Editing a nanobody against a Neisseriaceae Ig-like domain-containing protein

The target is an Ig-like domain-containing protein from Neisseriaceae.

Target sequence: MKKALFLALCGLFAAAAHAGCTESGQQCVHYKNGNVAGEGACSVKKCQTPTGSSLSWKQKNGPAVSVETDAKSGKTLVNKKPGGQVKNGNAASMGLTCYAADANKNEQFCATSY

Starting nanobody, numbered sequentially: QVQLVESGGGLVQAGGSLRLSCAASGFTVRNNRMHWYRQAPGKEREWVAAIEDDDGSTHYADSVKGRFTISRDNAKNTVYLQMNSLKPEDTAVYYCNVLLRNSRGDRVFYWGQGTQVTVSS

All structures and binding outcomes here are computational predictions rather than measurements.

Trial 1 makes L99→D, D106→G, R107→G and F109→Y in the nanobody's CDR3, and predicted affinity is far lower than for the start. No reliable pose emerges. L99 originally rests against target V36 and E39, so aspartate plausibly costs hydrophobic contact and repels E39, while the glycines may loosen the loop.

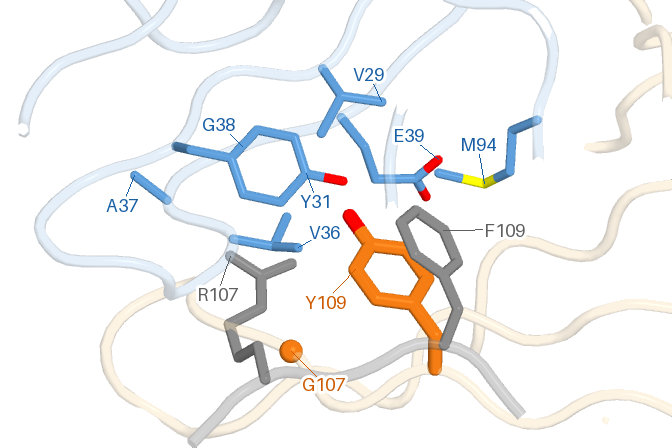
F109→Y and R107→G overlaid on the earlier pose near target V36, A37, E39 and M94, with old side chains gray, new ones orange and target residues blue. Only one of the repeated predictions is pictured each time, with dashes for its possible hydrogen bonds; the description keeps to bonds found in a majority of the models.

Trial 2 tries D106→N and R107→K, which come out ahead in the prediction and form the running best. N106 keeps the contact with target N35, while K107 only grazes target V36 where arginine hydrogen-bonded to the A37 backbone. These contacts don't explain the gain.

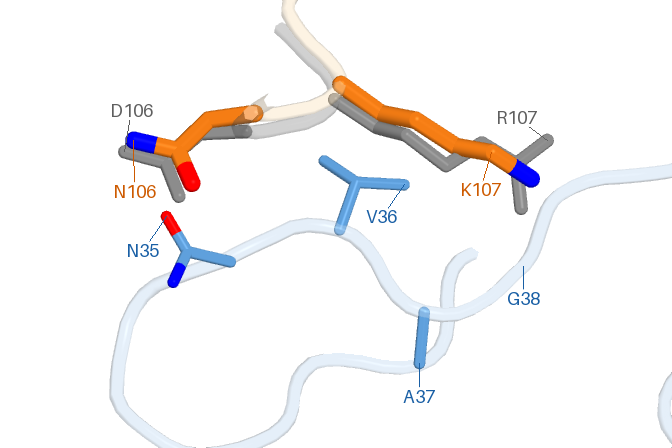
R107→K and D106→N beside target N35, V36 and A37.

Trial 3 pairs E52→R in CDR2 with F109→E, and is predicted to bind much more weakly, with no dependable pose. E52 had a salt bridge to target K60, and F109 lay against target V29, V36, E39 and M94. Both edits probably put like charges together.

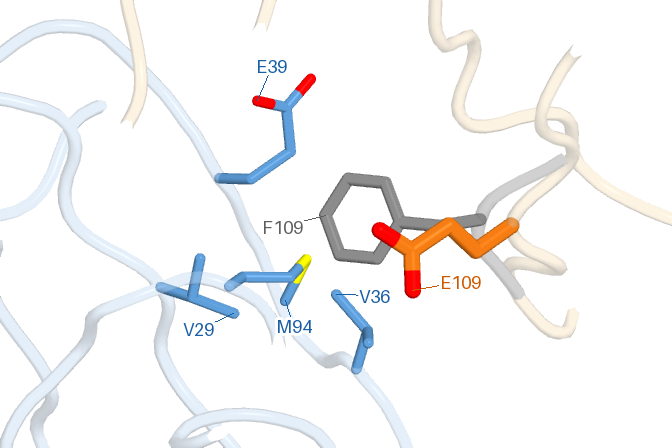
F109→E overlaid on the earlier pose near target V29, V36, E39 and M94.

Trial 4 combines E52→R, L99→Y, K107→F and F109→Y, and the predicted effect is strongly negative. The complex cannot be placed with confidence. Arginine again removes the acid facing target K60, and the added aromatic bulk may crowd target V36 and E39.

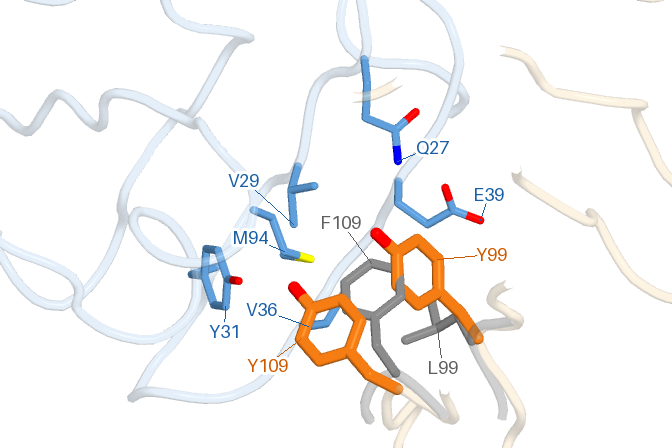
F109→Y and L99→Y overlaid on the earlier pose near target V36, E39 and M94.

With R33→L in CDR1 and F109→L, trial 5 falls far behind in the prediction and has no trustworthy pose. R33 made a salt bridge to target E39 and a hydrogen bond to target Q27. Leucine can make neither, and at 109 it likely covers less surface than the ring.

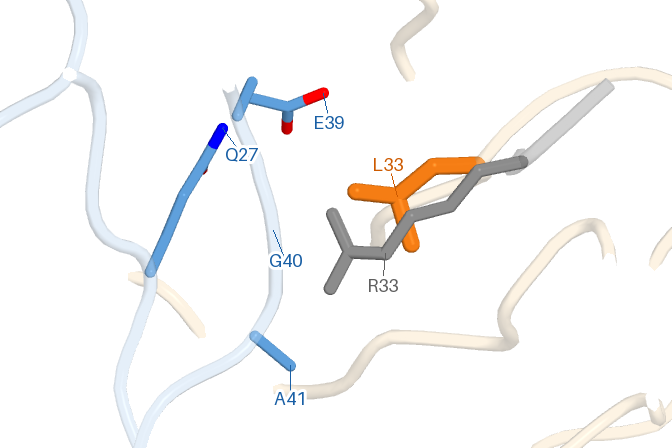
R33→L near target Q27, E39, G40 and A41.

Trial 6 brings R33→M, L99→P, K107→G and F109→H, and is predicted to diminish binding sharply. Its pose is uncertain. Methionine cannot reproduce R33's polar bonds, and proline and glycine could reshape the loop that covers target V36.

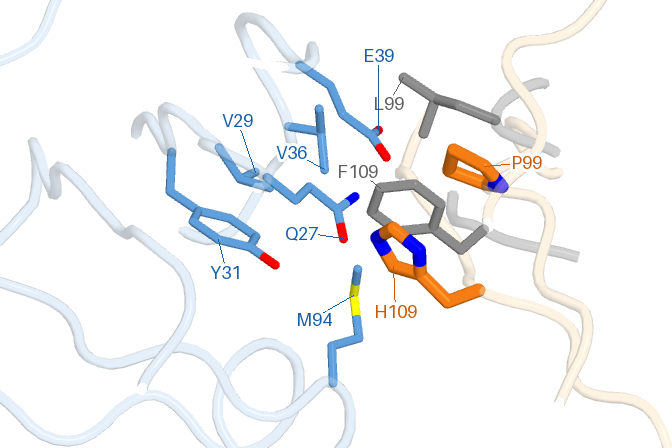
F109→H and L99→P near target V29, V36, E39 and M94.

Trial 7 makes R30→S, D54→G, R101→P and N106→R, leaving predicted affinity about the same, so the running best stays. Positions 30, 54 and 101 make no lasting target contact before or after. R106 hydrogen-bonds to target N35, while binder R33 trades its bond to target Q27 for one to the E39 backbone and nears the like-charged K60. These changes may cancel.

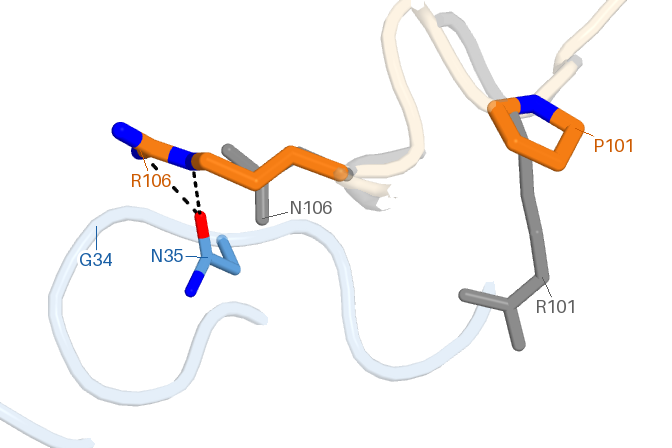
N106→R and R101→P with target G34 and N35.

Trial 8, D53→P in CDR2 with F109→Y, is predicted to bind more tightly and becomes the running best. The ring at 109 leaves target V29 and V36 but stays against E39 and M94, and its new hydroxyl hydrogen-bonds to E39. That is an appealing explanation, although P53, without steady target contact, could help by stiffening its loop. Tyrosine's earlier poor showings may therefore reflect the edits accompanying it.

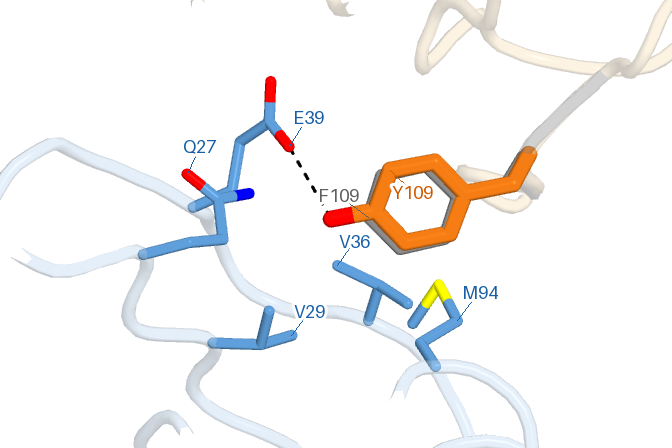
F109→Y among target Q27, V29, V36, E39 and M94.

For E52→H and L99→G in trial 9, predicted affinity is much lower and no convincing pose appears. In the running best E52 only brushes target A41, so the likelier cause is the gap glycine leaves over target V36 and E39.

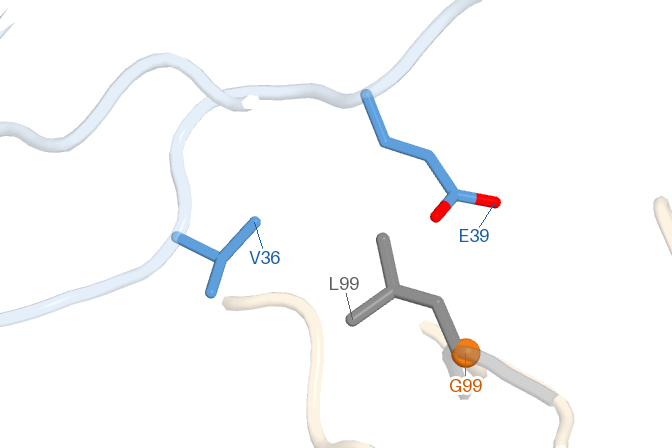
L99→G overlaid on the earlier pose beside target V36 and E39.

Trial 10 tests R33→L with H59→Y in CDR2 and comes out behind in the prediction. L33 still touches target E39 but loses arginine's hydrogen bond to Q27 and its contact with G40 and A41. Y59 meets target A41 as histidine did, and binder E52 regains its bridge to target K60, which points to position 33 as the probable cost.

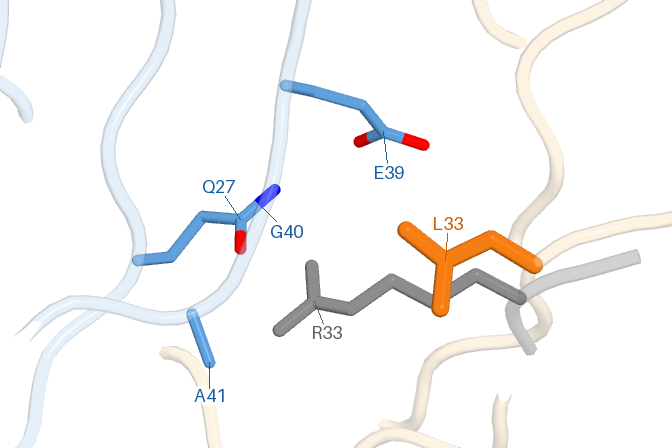
R33→L beside target Q27, E39, G40 and A41.

Trial 11 introduces R33→A, H59→N, K107→L and Y109→E, with a strongly negative predicted effect and no settled pose. Alanine cannot reach target Q27, and glutamate replaces a hydrogen-bond donor to target E39 with a like charge. K107 had been bonding to the target's A37 backbone, which a leucine side chain cannot do.

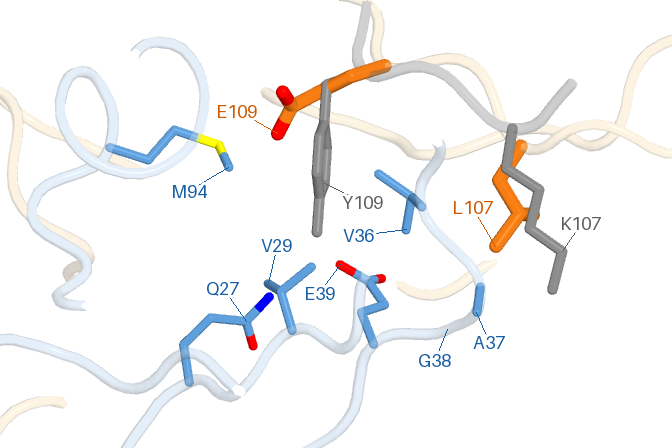
Y109→E and K107→L overlaid on the earlier pose near target A37, E39 and M94.

Trial 12 makes R33→T, H35→R, H59→D and Y109→Q, and is predicted to bind more weakly. The pose shifts. In CDR1, R35 turns histidine's hydrogen bond to target E39 into a salt bridge and also bonds to Q27. Q109 leaves E39 to bond with target S93 and the N90 backbone. However, T33 and D59 only skim the target, and L99 moves from target V36 to M94. The new polar bonds apparently don't repay the lost fit.

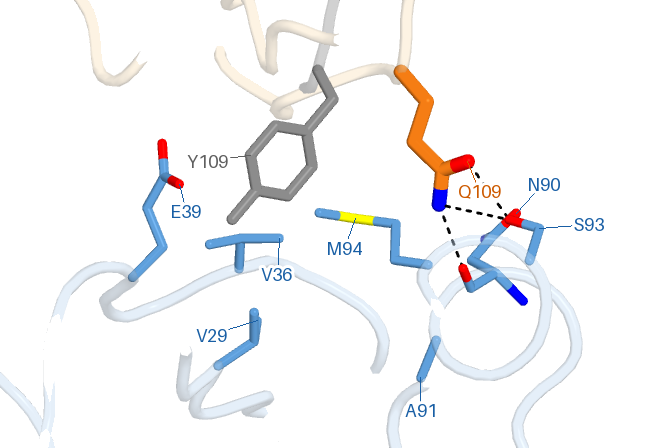
Y109→Q near target E39, N90, S93 and M94.

E52→K and Y109→F, in trial 13, are predicted to diminish binding. K52 sits close to target K60, positive against positive. F109 recovers target V29 and V36 but cannot hydrogen-bond to E39, and binder R33 loses its bond to target Q27. This fits a preference for tyrosine, but repulsion at 52 could also account for it.

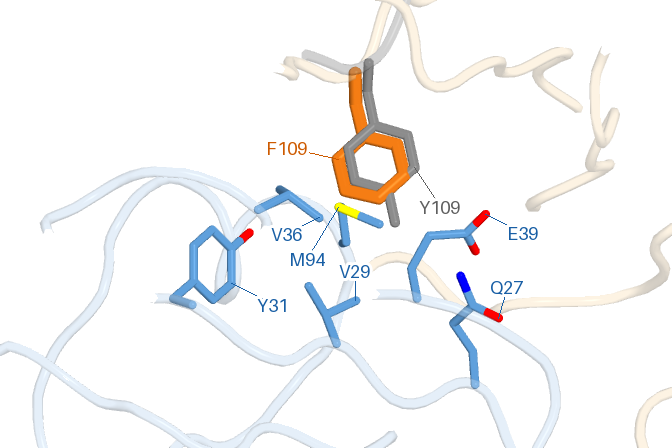
Y109→F among target V29, V36, E39 and M94.

Trial 14 pairs E52→W with K107→H and lands far behind in the prediction, without a credible pose. Tryptophan may be too bulky beside target A41, and histidine may not reach the A37 backbone as lysine does.

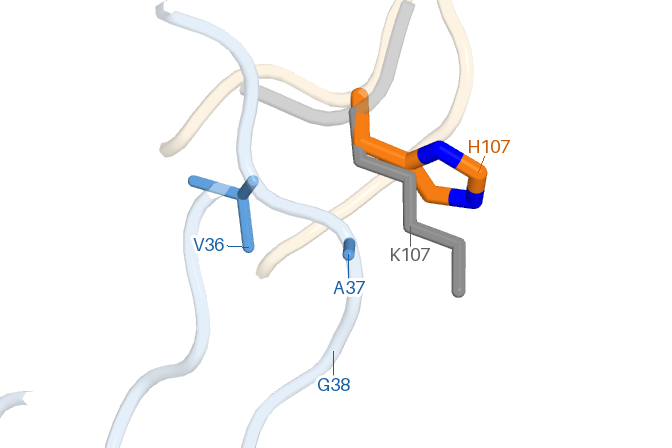
K107→H overlaid on the earlier pose near target V36, A37 and G38.

Trial 15 tries R33→N and L99→F, and predicted affinity drops steeply. The pose is unresolved. Asparagine is shorter than the arginine that reached target Q27, and phenylalanine may not fit leucine's space against target V36 and E39. Either could be responsible.

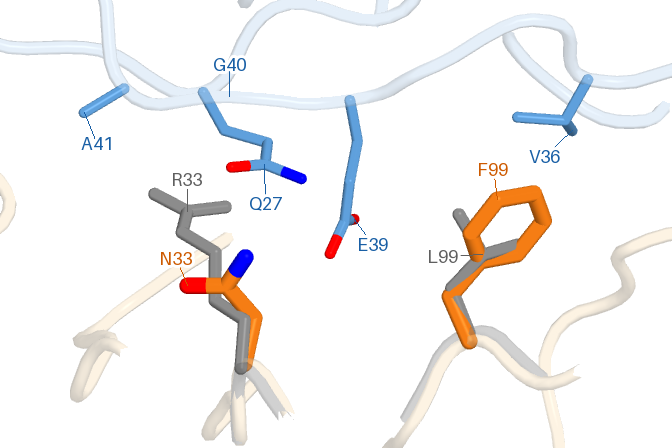
R33→N and L99→F overlaid on the earlier pose near target Q27, V36 and E39.

With L99→Q and K107→Y, trial 16 is predicted to bind far more weakly, again lacking a reliable pose. Glutamine puts a polar group against hydrophobic target V36, and tyrosine probably gives up lysine's bond to the A37 backbone.

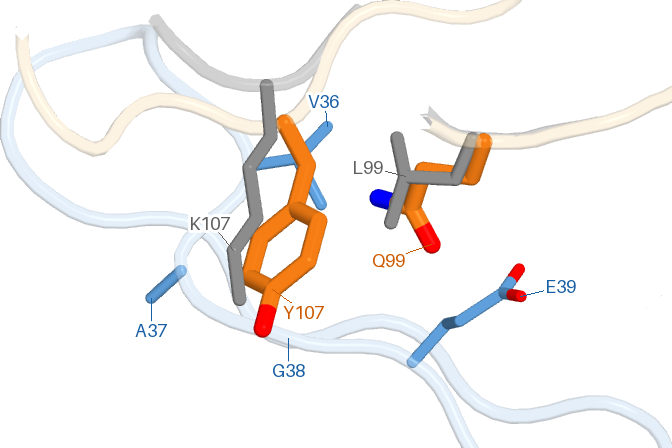
K107→Y and L99→Q overlaid on the earlier pose near target V36, A37 and E39.

Trial 17 combines N31→D, N32→Y and R33→N in CDR1 with N106→R, and is predicted to boost binding, making it the running best. N33 gives up target Q27 but hydrogen-bonds to both the side chain and backbone of E39. Binder E52 recovers its salt bridge to target K60, and framework W47 gains contact with target A41. D31 and Y32 have no steady target contact, and R106 only grazes target N35. N33 looks the likeliest contributor, which casts suspicion on L99→F in trial 15.

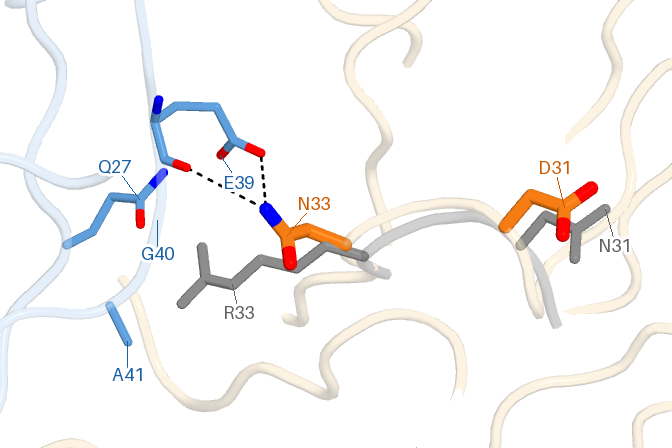
R33→N and N31→D with target Q27, E39, G40 and A41.

Trial 18 makes N33→R and R101→K, and the predicted effect is negative. Arginine regains target Q27 but loses the hydrogen bonds to E39, and the W47 contact with target A41 and the E52 bridge to target K60 disappear. Position 101 makes no steady target contact either way, so this supports asparagine at 33 without fully isolating it.

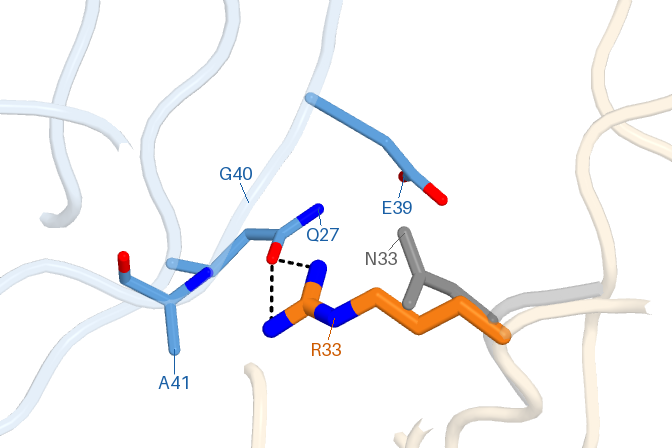
N33→R beside target Q27, E39, G40 and A41.

The overall best comes from trial 17 and is predicted to bind far more tightly than the start, with a confidently modelled interface. Its net edits are N31→D, N32→Y, R33→N, D53→P, D106→R, R107→K and F109→Y.

Final sequence: QVQLVESGGGLVQAGGSLRLSCAASGFTVRDYNMHWYRQAPGKEREWVAAIEPDDGSTHYADSVKGRFTISRDNAKNTVYLQMNSLKPEDTAVYYCNVLLRNSRGRKVYYWGQGTQVTVSS

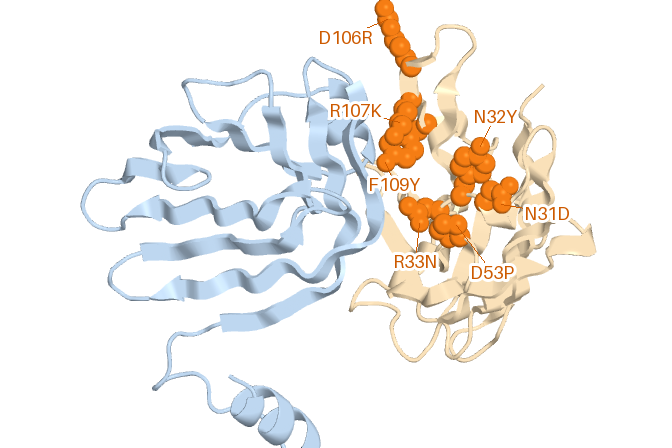
The final complex, with the target pale blue, the nanobody pale orange and side chains differing from the start as orange spheres.

The predictions favor surrounding target E39 with hydrogen-bond donors: a compact asparagine at binder position 33, histidine at 35 and tyrosine at 109, which also bonds to target Q27 in the final model. They favor leucine at 99 against target V36 and E39, and glutamate at 52 facing target K60. Every variant replacing either falls behind, though always with other edits present. At 107, lysine is retained, without a clear structural reason.

Target M94 is covered by the aromatic rings of binder Y37, Y109 and W111, and H59 rests against target A41. The framework, never edited here, also supplies W47 against target Q26, Q27 and A41, D62 at target S24 and G25, and a backbone hydrogen bond between R45 and target G95.

The predictions argue against acids at 99 or 109 near target E39, positive charge at 52 near target K60, nonpolar side chains at 33, and changes to the size or polarity of L99.